Scientist: The target is the serine/threonine kinase Nek9 protein from Helotiales, possibly just one domain of it: MMGMELWACGFNAWNQLQFTESASRADDDEPEDITTFTRVLSARGSIRIVETSFSACLVGISDGASDSPEQVKIAGFPDAFLKARLESINKNGGIPALDFTIFLRPHFSDQYLPCPEPHNNITSAGNDKIVAFTSHQLIQYPSLPAYLSNSPELTHHIPNATSLVSNHTTFTALTSSNQLLTWGDARFPSRLGRPSTPSSPSSTPSPIPASSLPETQIVKLSSNGPLTGLLTSTRDLYIWGSNPHPFIPELNPSSPSYIDPDEENPFAPVPIDIEGKDVADVAIGENHVLVLTTDGMVYGIGEGGNGQLGLRDERGRYEEWRALDVGFRKEGECGKRCVGVGAGYKCSFVLVEDV

The starting design is a 93-residue minibinder: MSERRFVLIRNIPDRLSKKGLRKIVEALGNHGLDVSSIRMEFYDDDYVLIVGISNDELSDEVYDELFEIIADDPNLDEDDVDDVEIELYIDRY

Folding the sequences together gives this model.
Amino acid sequence: MMGMELWACGFNAWNQLQFTESASRADDDEPEDITTFTRVLSARGSIRIVETSFSACLVGISDGASDSPEQVKIAGFPDAFLKARLESINKNGGIPALDFTIFLRPHFSDQYLPCPEPHNNITSAGNDKIVAFTSHQLIQYPSLPAYLSNSPELTHHIPNATSLVSNHTTFTALTSSNQLLTWGDARFPSRLGRPSTPSSPSSTPSPIPASSLPETQIVKLSSNGPLTGLLTSTRDLYIWGSNPHPFIPELNPSSPSYIDPDEENPFAPVPIDIEGKDVADVAIGENHVLVLTTDGMVYGIGEGGNGQLGLRDERGRYEEWRALDVGFRKEGECGKRCVGVGAGYKCSFVLVEDV
Amino acid sequence: MSERRFVLIRNIPDRLSKKGLRKIVEALGNHGLDVSSIRMEFYDDDYVLIVGISNDELSDEVYDELFEIIADDPNLDEDDVDDVEIELYIDRY
């Protein structure tokens, strides 16, 4: 049985990075941001990050037994969306990603909650809209109460949706045919990764042109703040979006690594270079990005003012990729490696596996 | 037309305690406003706390409670508190 650890750093005003029992401590003490990656959770089996918000983190933990359900732990102060997710998980006896099929109700109309499938997701954007998907539909709700009362505002046919992510302004859906659909707030067209036209308006799910995408299979999406990223089966990372103060070199006109916009799609995803290395995982936070490369190194870029880059007293803003020290490589602790990264709004996570 | 509703708390110095920040957000939730998002924009040495809510209005009791939390924060002085502005903003797009 291979054990797993969760290491974290960043904003911690609600103790959202502390998963161990700590009775009544929050009322008496001022929680401090965690400025170096610190082990916050261990499990005999696996750990996964289920959902994050500004003030809370929800994780799933297994003990490695095939018959044992994944347990859910929450740290911090959940917002209304996370509370609804937790109540849904509790009603169904587990974390949705492990058994989405038991959330499917055979008598629901297509106007109700979407049928959960493996990797089916419900996500909310900073514009308060909620989108859920089934194998053939994206269903959008104008608010959490509308979602809970099954009062959708938009239903869009999409064959074989496999992944859905969102950020402050934009939703992105991946299909099994390697198509990306984007839609959202028309005021931020660069975050769509595509031009808007009368036949492909910003507010309607519409494809990023295939000529703007890698030809290889997309295996992961990550999205937060103003950015969205995709990771391919060939371990290439692409990012698109906009910041008022850009920090991704390939998206930053002031950087020597800047990639001039394509004439036909000035918003196209751009390839990201991290010392010529292959990318194993990516996590996008509100104003920072973490990358795990295949050699086991973790890189970070962007805002570090709350310690979300784990650079100790170096709490600045970084516009070049920085190799990060996760801290488990103390002398005498051989046999551990990074296997994943995660990010909340202003916090960062590394998944560490016993080898 | 889409609408988003926010409580904006402007001109808060970066010295605001983390306990003060928690109290602000929890007060909005305790008044049944269904906090949907929390964001901070750092701008010219101060920040704007932006809290998504479900309601179209904010009662005088909520305003008073929020100002009380800010005024009682151990890290803020009287000049800091005098500069704070709290408003309900409806973003239509």

Where do they meet?

Colleague: The binder's first helix lies against target Phe11, Ala13 and Trp14, beside the acidic Glu30 and Asp33. Its second strand covers target Phe54, and its fourth reaches target Arg187. These target residues all sit in loops. Every structure and outcome here is computed, with no affinity measurement behind it.

Scientist: The first candidate is R39E, in the second strand, where binder Arg39 rests against target His168. What happens?

Colleague: The modelled interface improves greatly, and this becomes the current lead. Glu39 leaves His168 and sits near target Glu286, an unfavorable pairing of like charges. However, binder Val25 gains contact with target Phe54, and binder Ile38 forms a backbone hydrogen bond to target Tyr345. The benefit may come from how these neighbors settle.

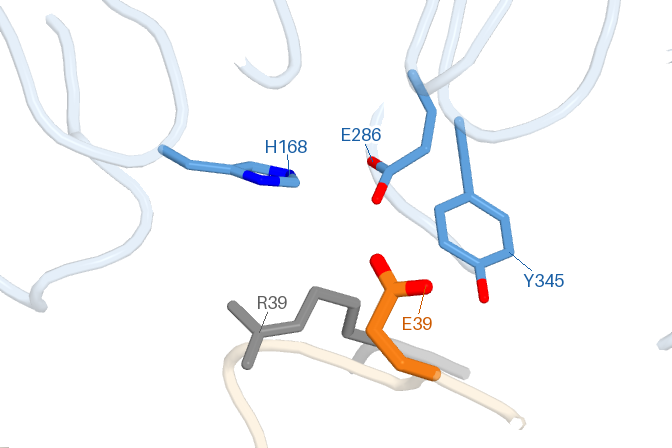
R39E with target His168, Glu286 and Tyr345, showing the old side chain in gray, the new in orange and target residues in blue. Each close-up shows one of several predicted models, with close polar atoms joined by dashes; the text follows the consensus of the predictions, so the two can differ.

Scientist: What about E39L, replacing that glutamate near target Glu286 with an uncharged side chain?

Colleague: Predicted affinity decreases sharply, so Glu39 stays. Leu39 leans on target His168, and the contacts just gained by binder Val25 and Ile38 disappear. Both arginine and leucine engage His168, which may hold the strand in a less useful position.

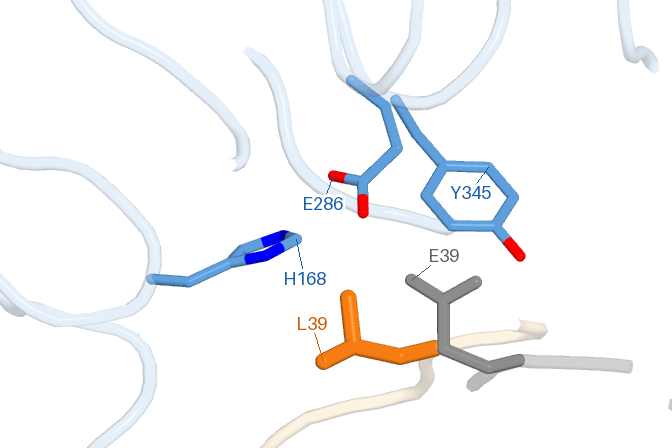
E39L with target His168, Glu286 and Tyr345.

Scientist: Take K18G with L21I, in the first helix. Binder Lys18 touches target Phe11, Ala13 and Glu30 and forms a salt bridge with Asp33, while binder Leu21 meets target Phe11 and Trp14.

Colleague: The pair is expected to hurt and is dropped. The binder shifts, Gly18 only grazes the target, and Ile21 keeps Phe11 alone. Glycine removes the salt bridge and may loosen the helix, but either substitution could contribute.

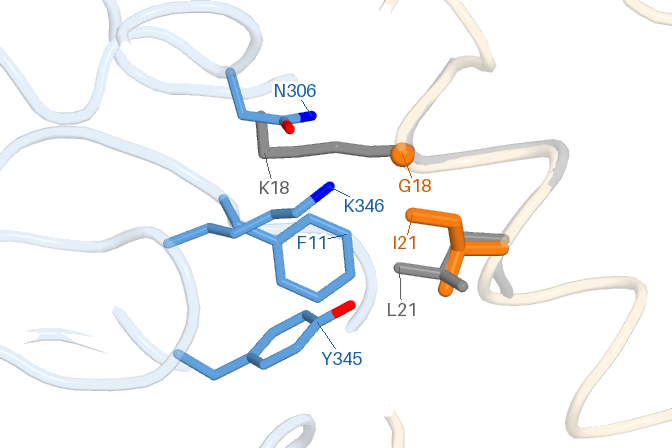
K18G and L21I with target Phe11, Asn306, Tyr345 and Lys346, the old binder overlaid on the new pose.

Scientist: Binder Tyr93, in the fourth strand, lies against target Asp185 and Arg187. How does Y93P fare?

Colleague: It is predicted to destabilize the complex severely, so tyrosine remains. Pro93 makes no lasting contact, and the binder shifts, separating its Val25 from target Phe54 and its Ile38 from target Trp14. The broad aromatic ring probably anchors this end, and proline also suits strands poorly.

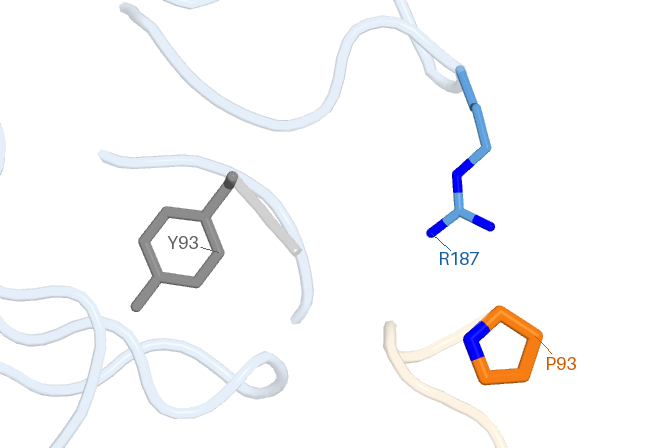
Y93P with target Arg187, the old binder overlaid on the new pose.

Scientist: Suppose K18E comes with D91S. Binder Lys18 pairs with target Asp33, and binder Asp91, in the fourth strand, with target Arg187.

Colleague: That is predicted to be highly damaging, and neither is kept. No reliable binding arrangement emerges. Losing both salt bridges while bringing a negative charge to an acidic loop is a plausible cause, though the effects cannot be separated.

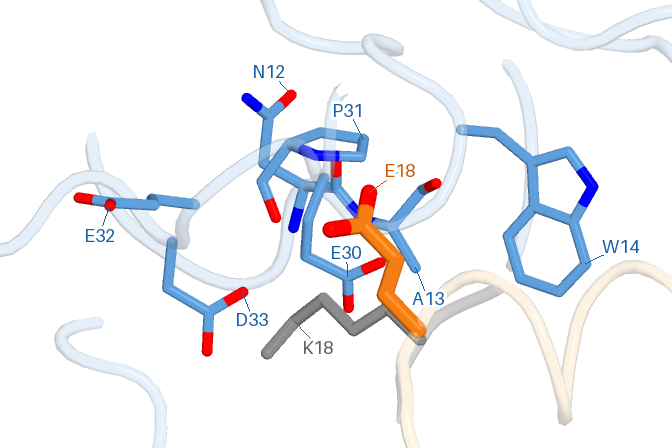
K18E overlaid on the earlier pose, with target Ala13, Trp14, Glu30, Glu32 and Asp33.

Scientist: And I38Y with D91Q? Binder Ile38 contacts target Trp14 and Phe54, with its backbone bonded to Tyr345, and binder Asp91 has that bridge to target Arg187.

Colleague: The modelled interface deteriorates badly, leaving the current lead in place. The binder's position becomes uncertain. Tyrosine may be too bulky beside those aromatic rings, and glutamine lacks the charge that complements Arg187; either could be responsible.

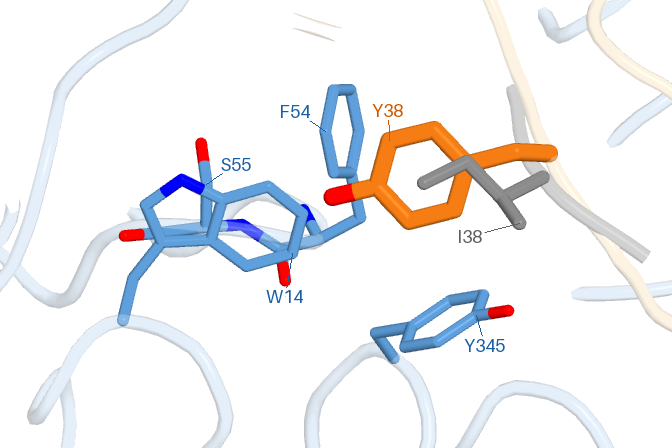
I38Y overlaid on the earlier pose, with target Trp14, Phe54, Ser55 and Tyr345.

Scientist: In the second strand, binder Ser37 just brushes target Phe54. What does S37Q do?

Colleague: It is predicted to be tolerated, with no clear gain, so Ser37 stays. Gln37 only skims target Phe54, Gly126 and His168, suggesting that the longer side chain finds little to grip.

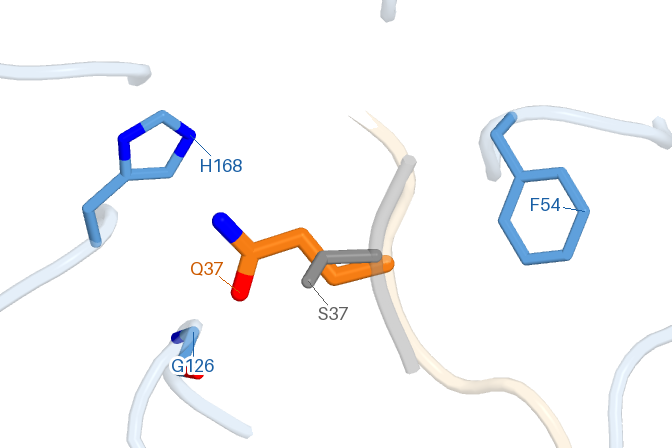
S37Q with target Phe54, Gly126 and His168.

Scientist: Binder Val25, in the first helix, nestles against target Trp14 and Phe54. What about V25L?

Colleague: This is expected to hurt considerably, and valine is retained. The candidate cannot be placed with confidence, so its contacts are unknown. Leucine is also hydrophobic but reaches farther, and may crowd the two rings.

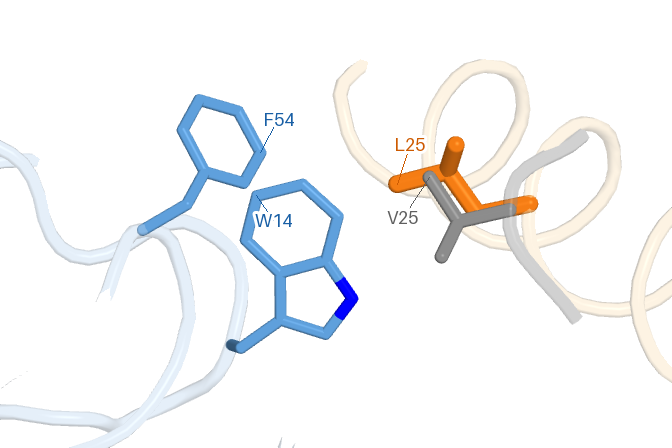
V25L with target Trp14 and Phe54.

Scientist: On the same helix, binder Arg22 lies against target Ala13 and Trp14 and hydrogen-bonds to the Ala13 backbone. How does R22E turn out?

Colleague: Predicted affinity decreases steeply, so Arg22 stays. There is no dependable pose to inspect. Glutamate cannot replace arginine as a hydrogen-bond donor, and nearby target Glu30 probably repels it.

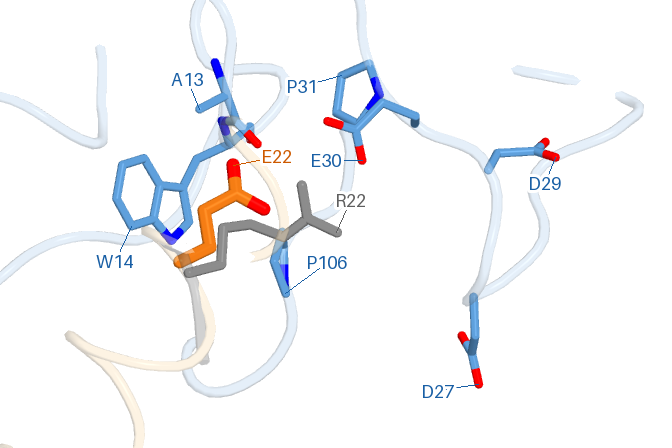
R22E overlaid on the earlier pose, with target Ala13, Trp14, Asp27, Asp29 and Glu30.

Scientist: Consider K18P alone. Besides its packing and salt bridge, binder Lys18 makes a backbone hydrogen bond to target Glu30.

Colleague: Proline is predicted to destabilize the complex greatly and is not adopted. How the binder would sit is unresolved. Proline lacks a backbone amide hydrogen and offers target Asp33 no polar partner; it may also distort the helix.

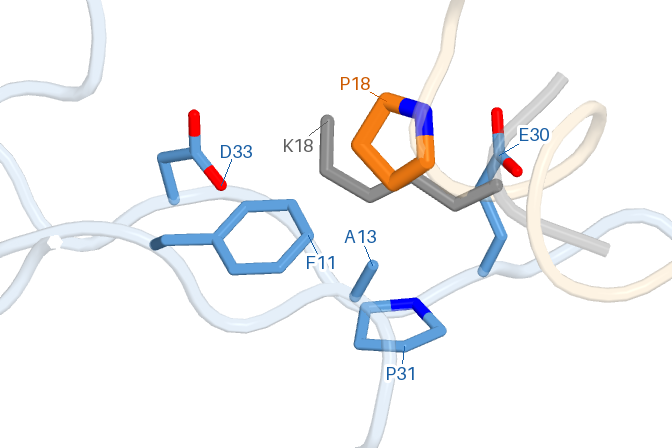
K18P with target Phe11, Ala13, Glu30, Pro31 and Asp33.

Scientist: What if L21I accompanies D91G? Binder Leu21 touches target Phe11 and Trp14, and binder Asp91 pairs with target Arg187.

Colleague: Together they are predicted to be very damaging, and the current lead stands. The binder docks differently, with Ile21 against target Trp14 and Leu104 and Gly91 lacking a stable partner. Every candidate that replaces Asp91 so far fares poorly, which suggests its salt bridge matters, but each carries another substitution.

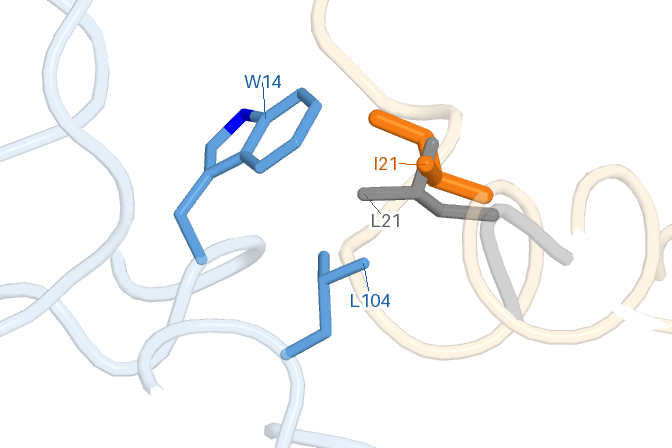
L21I with target Trp14 and Leu104, the old binder overlaid on the new pose.

Scientist: Now take R4M with I38L. Binder Arg4, in the first strand, touches target Asn127 near the similarly charged Arg187. Binder Ile38 sits against target Trp14 and Phe54.

Colleague: Predicted affinity increases, and both join Glu39 in the current lead. Met4 keeps the Asn127 contact without the opposing positive charges, while Leu38 preserves the aromatic contacts and the backbone bond to target Tyr345. Reduced repulsion is a reasonable explanation, but a better leucine fit could also contribute.

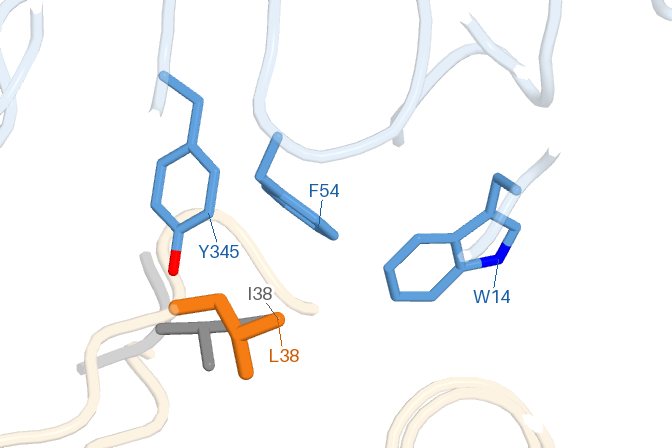
I38L with target Trp14, Phe54 and Tyr345.

Scientist: How about K18N? Binder Lys18 still contacts target Phe11, Ala13 and Glu30 and bridges to Asp33.

Colleague: It is predicted to be advantageous and is carried forward. Asn18 rests on Ala13 and hydrogen-bonds to Asp33, while binder Lys19 trades its backbone bond to target Glu30 for packing against it. A positive charge thus seems dispensable. A compact hydrogen-bond donor may suit Asp33, offering something glycine, glutamate and proline side chains cannot.

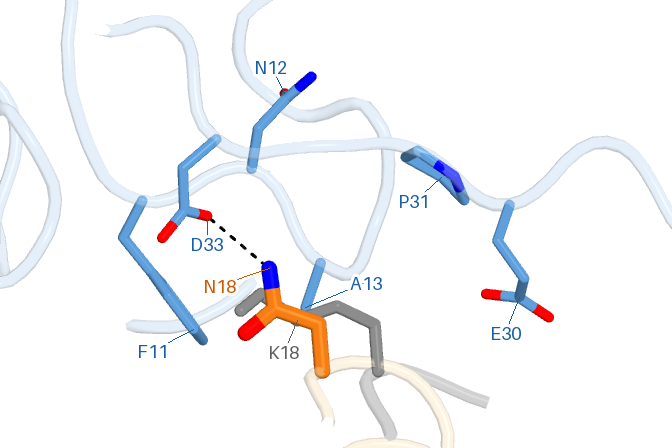
K18N with target Phe11, Asn12, Ala13, Glu30, Pro31 and Asp33.

Scientist: And L21I by itself? In the current lead, binder Leu21 lies against target Phe11.

Colleague: Predicted affinity is essentially unchanged, so Leu21 stays. Ile21 makes only glancing contact with target Trp14, and the contacts don't explain why leaving Phe11 costs so little. This points toward K18G and D91G as the likelier problems in the earlier pairs, although the surrounding sequence now differs.

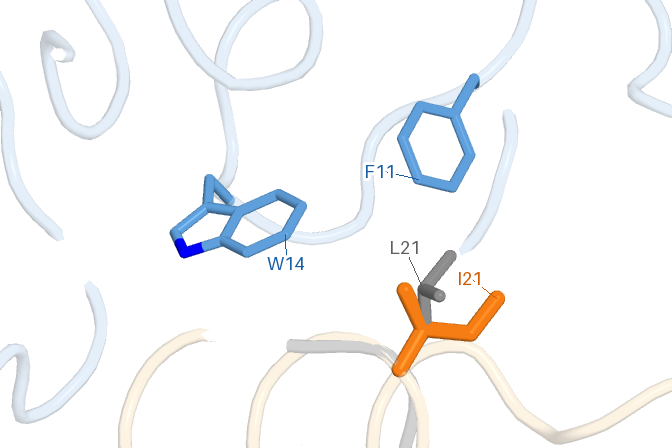
L21I with target Phe11 and Trp14.

Scientist: Which design comes out best overall?

Colleague: The one carrying R4M, K18N, I38L and R39E. Its modelled interface improves greatly over the start and is predicted with confidence. Its sequence is: MSEMRFVLIRNIPDRLSNKGLRKIVEALGNHGLDVSSLEMEFYDDDYVLIVGISNDELSDEVYDELFEIIADDPNLDEDDVDDVEIELYIDRY

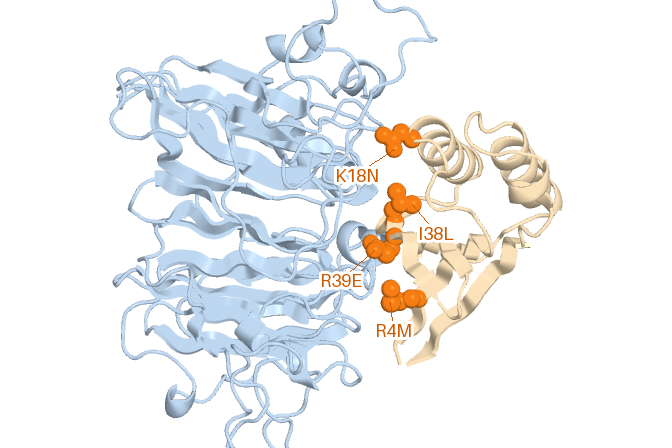
The whole final complex, with the target pale blue, the binder pale orange and side chains that differ from the start as orange spheres.

Scientist: So what does this target want from a binder?

Colleague: The predictions favor closely fitted aliphatic side chains against target Trp14 and Phe54: valine at binder position 25 and leucine or isoleucine at 38, whose backbone bonds to target Tyr345. Along the helix, they favor binder Asn18 facing target Asp33, and binder Arg22 bonding to the target's Ala13 backbone and Glu30. Target Arg187 appears best served by binder Tyr93, probably Asp91, and perhaps a neutral residue at 4. At binder position 39, glutamate is preferred to arginine or leucine despite its acidic neighbor, while 21 tolerates isoleucine and 37 glutamine.

On the binder, the predictions argue against proline at 18 or 93, leucine at 25 and glutamate at 22. Less certainly, because they appear only in pairs, they disfavor glycine or glutamate at 18, tyrosine at 38 and losing the negative charge at 91.